User: Which surface of the bacterial MunI regulatory protein does this nanobody cover?

Target: MPKASVKTIFGTALRSLREERGYSQEHLAERAGLHRNYVGGVERGERNIALENIVKLAQALSVRAKDLFDALP

Starting nanobody: EVQLVESGGGLVQAGGSLRLFCAASGFTSGFSWTAWLRQAPGKRREWVAMITRRGRILYADSVKDRFTISRDNAKNTVSLQMNSLKPEDTAIYFCAALVFNRANPAGTRFHWGQGTQVTVSS

Computed backbone of the complex, before any changes:
Amino acid sequence: MPKASVKTIFGTALRSLREERGYSQEHLAERAGLHRNYVGGVERGERNIALENIVKLAQALSVRAKDLFDALP
Amino acid sequence: EVQLVESGGGLVQAGGSLRLFCAASGFTSGFSWTAWLRQAPGKRREWVAMITRRGRILYADSVKDRFTISRDNAKNTVSLQMNSLKPEDTAIYFCAALVFNRANPAGTRFHWGQGTQVTVSS
């Protein structure tokens, strides 16, 4: 349960940041060099996110990787 | 520069209630994603409650039905009502938030507060 809760919290934070930037899931995925389905799965809390992909998403969202990591407990 | 400031912490007897507040200093258009987290001495930081940009609310199982998160963007505050407090709720409580400014949406960033101490005595 704690791992599912962590994935859910991270996913909701990622989705909120993406929406504040006005990006679709497809546009964020393109900017990050990831597949749209991967971004969607992470946002829904259905997938673990690899450390490298946290960095790619942070760069695509113009935040530091620590800013995304700080959304995790 | 935006800073989050928590307030409302203190010492309370088991079974009691406290209400925590999180306010932003500096200019902002409001809170988006917000969460309360806590850290007890010697323990990892854990999330407690969260409210998304669109209003979805989630609670940790340990506080469900006892704690209520609320967001009021007209007053630029987020609060955590804590009822039926237990000694194991003793911790430093932090708010974390995406704070947005409509004039600069690309500048939206996560912010953390300094924390407020909650101590629940038996």

Advisor: It covers a mostly helical surface with nonpolar and charged patches. Binder W33, M50, L98 and F110 lie over a patch that includes target I9, T12, A13, L17 and A71. Binder R53 and R54 in CDR2 meet the target's acidic E19 and E20, while the CDR3 backbone hydrogen-bonds to target R21.

All structures and outcomes here are computed, not measured. Numbering runs sequentially along each chain, without an antibody scheme.

User: With the starting design as the baseline, does the F110Q mutant lose or gain affinity?

Advisor: It is predicted to lose affinity. In CDR3, F110 rests against target A13, D67 and A71, whereas the glutamine mutant has no reliable binding pose. A polar amide may be a poor partner for those alanines.

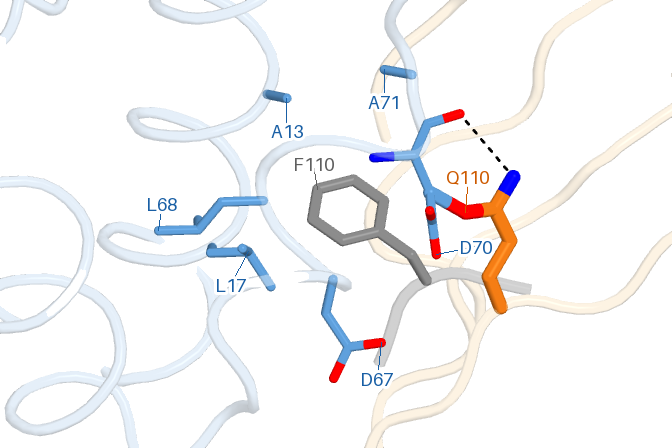
F110Q, with the old side chain gray, the new one orange, and target A13, L17, D67, L68, D70 and A71 blue. Dashes in these pictures mark polar contacts in a single prediction; a bond that most other predictions lack is treated as absent in the text.

User: If the baseline acquires L98I, which way does binding move?

Advisor: Probably nowhere; the prediction stays flat. Isoleucine keeps this CDR3 position against target S16 and L17 and adds A13, while binder P105 loses its backbone hydrogen bond to target R21. Either hydrophobic shape seems to fit.

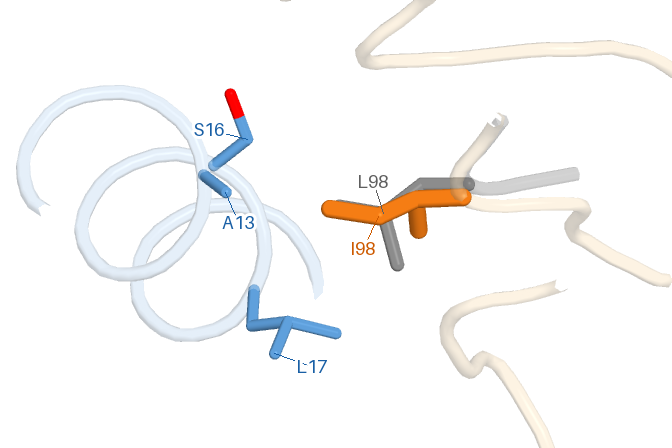
L98I beside target A13, S16 and L17.

User: Would one expect T52I to bind less well than the baseline?

Advisor: Yes, weaker binding is expected. T52 in CDR2 lies against target T12, and the mutant cannot be placed with confidence. Isoleucine is larger and lacks the hydroxyl, so either crowding or lost polarity could be responsible.

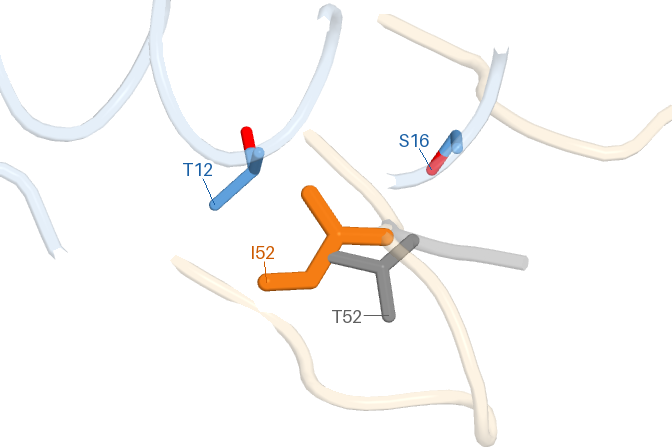
T52I laid onto the baseline's pose, with target T12 and S16.

User: What's the binding verdict on A106E?

Advisor: Indifferent: no real shift is predicted. This CDR3 residue hydrogen-bonds to target R21 through its backbone, which glutamate can do as well as alanine. Elsewhere, binder W47 reaches target P73 and binder R109 is no longer near the like-charged target R64, without evident benefit.

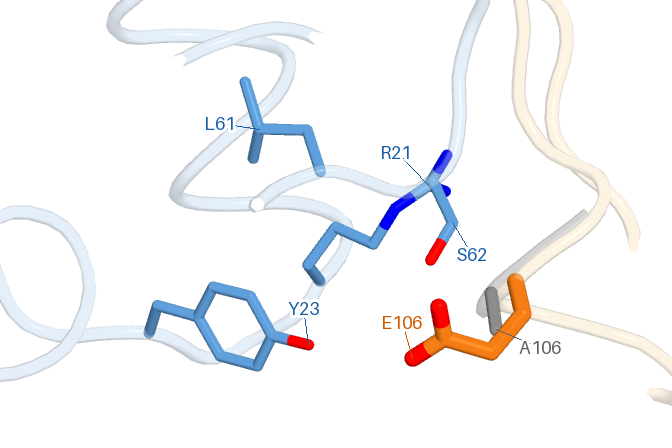
A106E with target R21, Y23, L61 and S62.

User: Will A106P let the binder engage the target more strongly?

Advisor: No, about as strongly, by the prediction. Proline, which has no backbone NH, loses the hydrogen bond and only grazes target R21. That bond therefore seems dispensable.

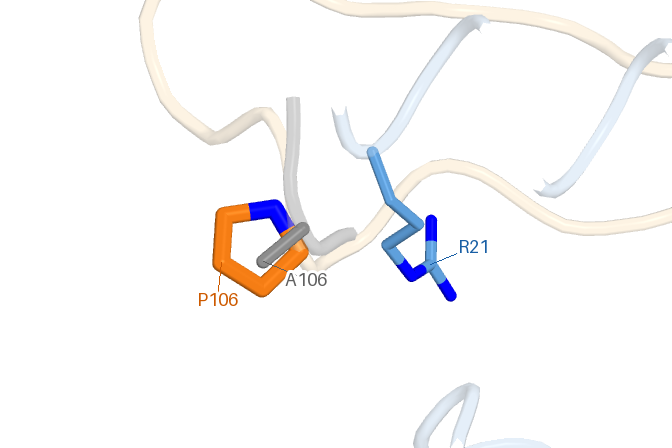
A106P next to target R21.

User: Does F110V lose or gain affinity relative to the baseline?

Advisor: It gains predicted affinity and becomes the baseline. Where phenylalanine touches target A13, D67 and A71, valine sits against D67 and D70 and makes a backbone hydrogen bond to D67.

CDR1 adjusts too: binder S32 trades its contacts with target E20 for hydrogen bonding to S16, and binder W33 loses its hydrogen bond to target T12. Since glutamine does poorly here, the advantage may come from being both compact and nonpolar, letting the loops settle differently.

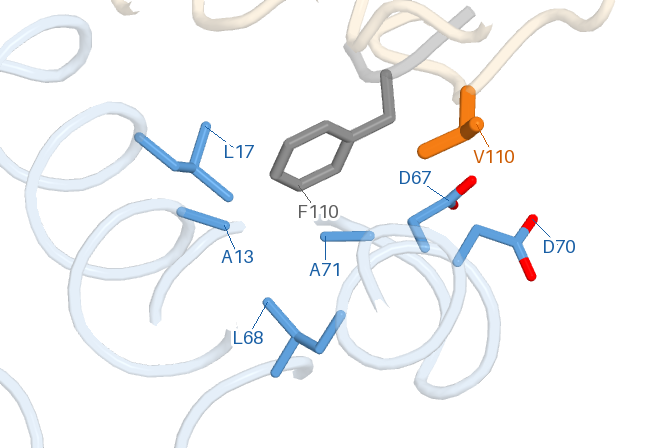
F110V among target A13, L17, D67, L68, D70 and A71.

User: Suppose this baseline acquires G30R. Where does binding go?

Advisor: Downward, according to the prediction. Neither residue at this CDR1 position touches the target consistently. However, binder S32 loses a hydrogen bond to the backbone of target L17, and binder R102 loses a salt bridge to target E20. Glycine may permit a loop shape that supports those contacts.

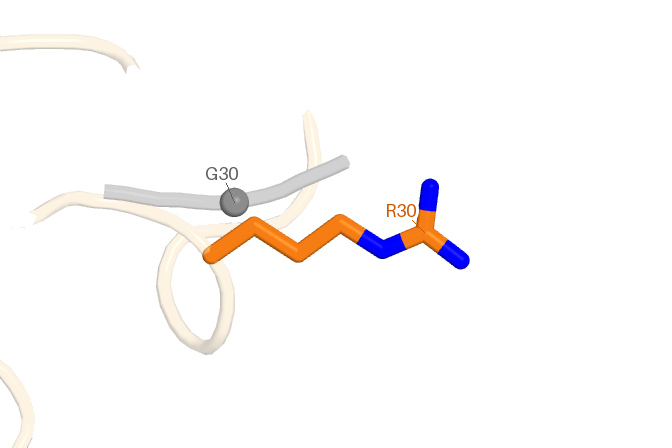
G30R, with no target residue close enough to draw.

User: Should R56E bind less well than the baseline?

Advisor: No, comparable binding is expected. R56 in CDR2 forms a salt bridge with target E19 but also lies against the positive R15. Glutamate instead pairs with target R15 and touches T12. Swapping one ionic partner for another appears to be an even trade, and the change is not kept.

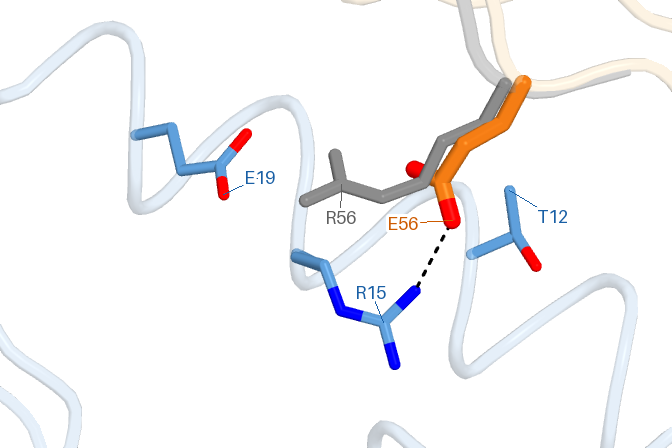
R56E near target T12, R15 and E19.

User: And the verdict on R56K?

Advisor: Unfavorable: weaker predicted binding. Lysine touches target T12 and gives up the contacts with R15 and E19, while binder L58 gains contact with target T8. Unlike arginine and glutamate, lysine makes no salt bridge here, which may be why preserving the charge is not enough.

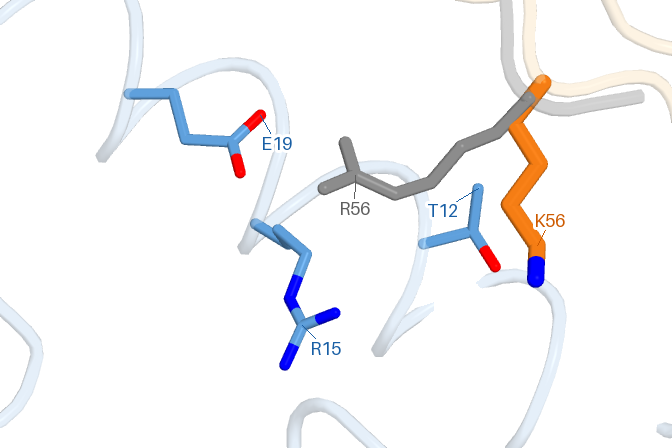
R56K near target T12, R15 and E19.

User: Will L98R give the binder a stronger hold?

Advisor: No, the modelled hold is weaker. Arginine retains leucine's contact with target L17 and adds a salt bridge to D70. Meanwhile, binder S32 loses its side-chain hydrogen bonds to target S16 and L17 and bonds to E20 instead. The new bridge may not repay that disturbance, or the cost of putting a charge where leucine and isoleucine fit.

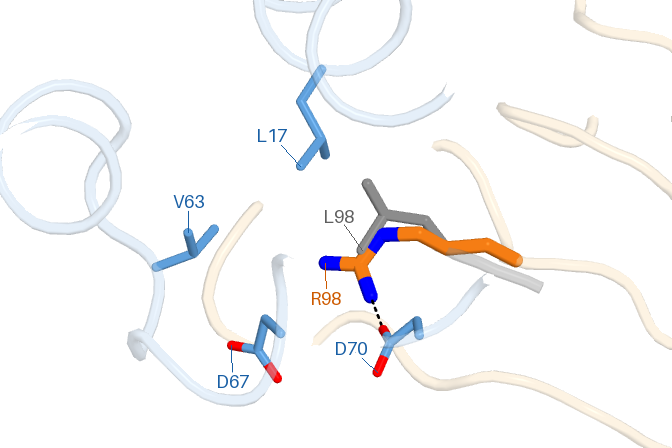
L98R with target L17, V63, D67 and D70.

User: Is affinity lost or gained with R54G?

Advisor: Neither, in the prediction. Glycine removes this CDR2 residue's packing and salt bridge with target E19, while binder R56 picks up target T12 and binder D61 picks up target K3. Those contacts may compensate, or the bridge may be worth little, as is common near solvent. The baseline keeps R54.

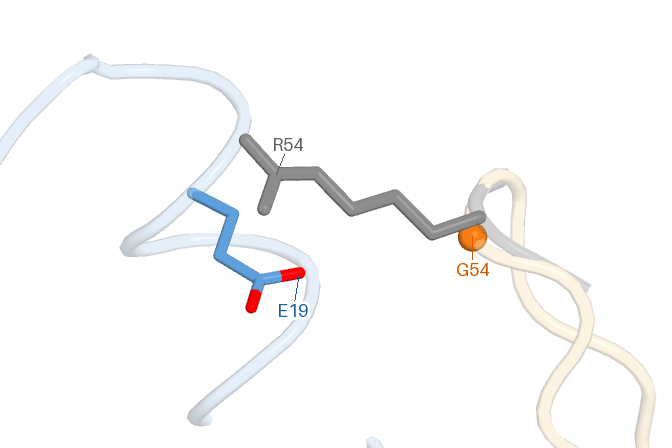
R54G beside target E19.

User: Which direction would binding take with W33T?

Advisor: Steeply downward, the prediction says. In the baseline, W33 of CDR1 spans target A13, D70 and A71; with threonine, no dependable arrangement of the complex emerges. The small alanines probably leave room for a broad ring, a space threonine cannot fill.

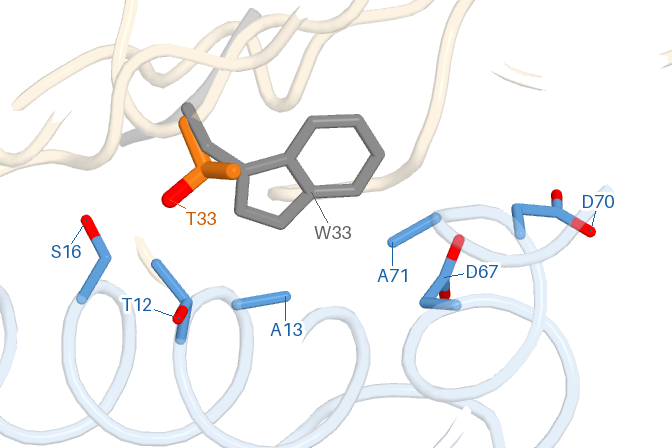
W33T laid onto the baseline's pose, with target T12, A13, S16, D67, D70 and A71.

User: Would one anticipate weaker binding from R53Y?

Advisor: No, much better binding is predicted, and Y53 joins V110 in the baseline. This CDR2 position gives up its salt bridge with target E20, but tyrosine lies against E19 and E20, and its backbone hydrogen-bonds to target S16. Binder W33 also gains contact with target S16, and binder M50 with target A13.

Glutamates have nonpolar stems as well as charged tips. A ring resting along them may seat the binder more snugly than a flexible arginine does.

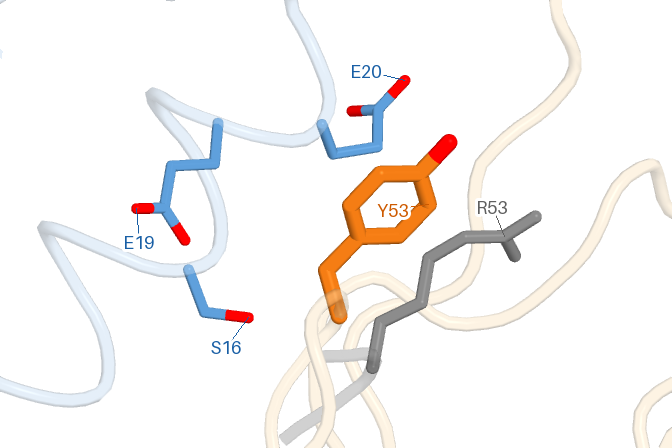
R53Y with target S16, E19 and E20.

User: What's the verdict on W33Y?

Advisor: Strongly unfavorable: far weaker predicted binding. Tyrosine keeps tryptophan's contacts with target A13, S16 and A71, loses D70, and hydrogen-bonds to the backbone of D67. Binder S32 loses its bonds to the backbone of target S16 and L17, and binder M50 leaves target A13. Together with the threonine mutant, this suggests that the site needs the size and shape of the whole indole ring.

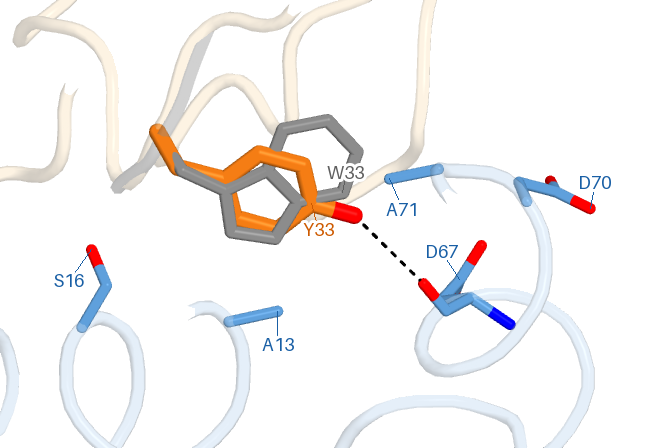
W33Y among target A13, S16, D67, D70 and A71.

User: Does A106Q let the binder engage more strongly?

Advisor: No, computed binding is about the same. In this baseline, alanine only brushes target S62, and glutamine does likewise. As with glutamate and proline, the side chain seems to matter little.

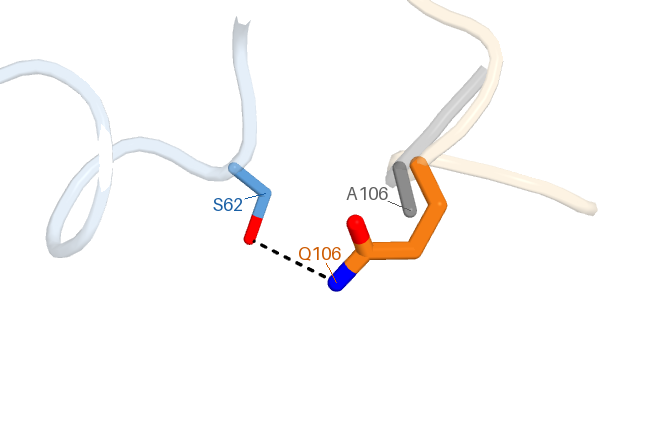
A106Q next to target S62.

User: Does the S32Y mutant lose or gain affinity?

Advisor: It is predicted to lose a great deal. S32 in CDR1 hydrogen-bonds to the backbone of target S16 and L17, bonds to S16 through its own backbone, and touches target E20. The mutant finds no convincing pose, probably because tyrosine is too bulky to sit so close to the helix.

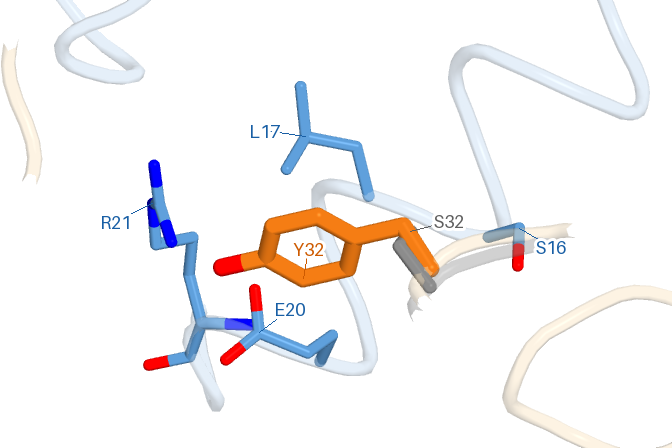
S32Y laid onto the baseline's pose, with target S16, L17, E20 and R21.

User: Which design comes out best overall?

Advisor: The one carrying F110V and R53Y. It is predicted to bind far better than the start, with moderate confidence in the modelled interface.

Its sequence: EVQLVESGGGLVQAGGSLRLFCAASGFTSGFSWTAWLRQAPGKRREWVAMITYRGRILYADSVKDRFTISRDNAKNTVSLQMNSLKPEDTAIYFCAALVFNRANPAGTRVHWGQGTQVTVSS

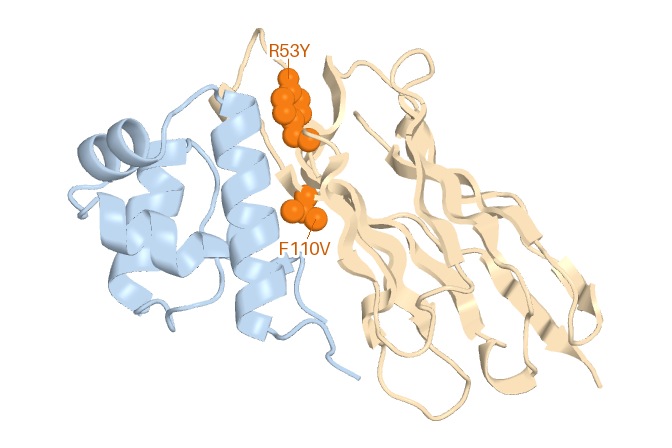
The final complex, with the target pale blue, the binder pale orange, and the side chains from F110V and R53Y as orange spheres.

User: What does this target want from a binder?

Advisor: The predictions favor a close fit against its helices. On the binder, that means tryptophan at 33 over target A13 and A71, a small serine at 32 bonding to target S16 and L17, tyrosine at 53 along target E19 and E20, and a compact valine at 110 beside target D67 and D70.

In support, they favor glycine at binder position 30, threonine at 52, an aliphatic residue at 98, and a side chain of either charge at 56 that can reach a salt-bridge partner. Position 106 tolerates varied residues, and 54 can do without its arginine.

They argue against shrinking W33, adding bulk at 32, or placing isoleucine at 52, arginine at 30 or 98, lysine at 56 or glutamine at 110. Despite the target's charged surface, the predictions favor snug packing and backbone hydrogen bonds over extra salt bridges.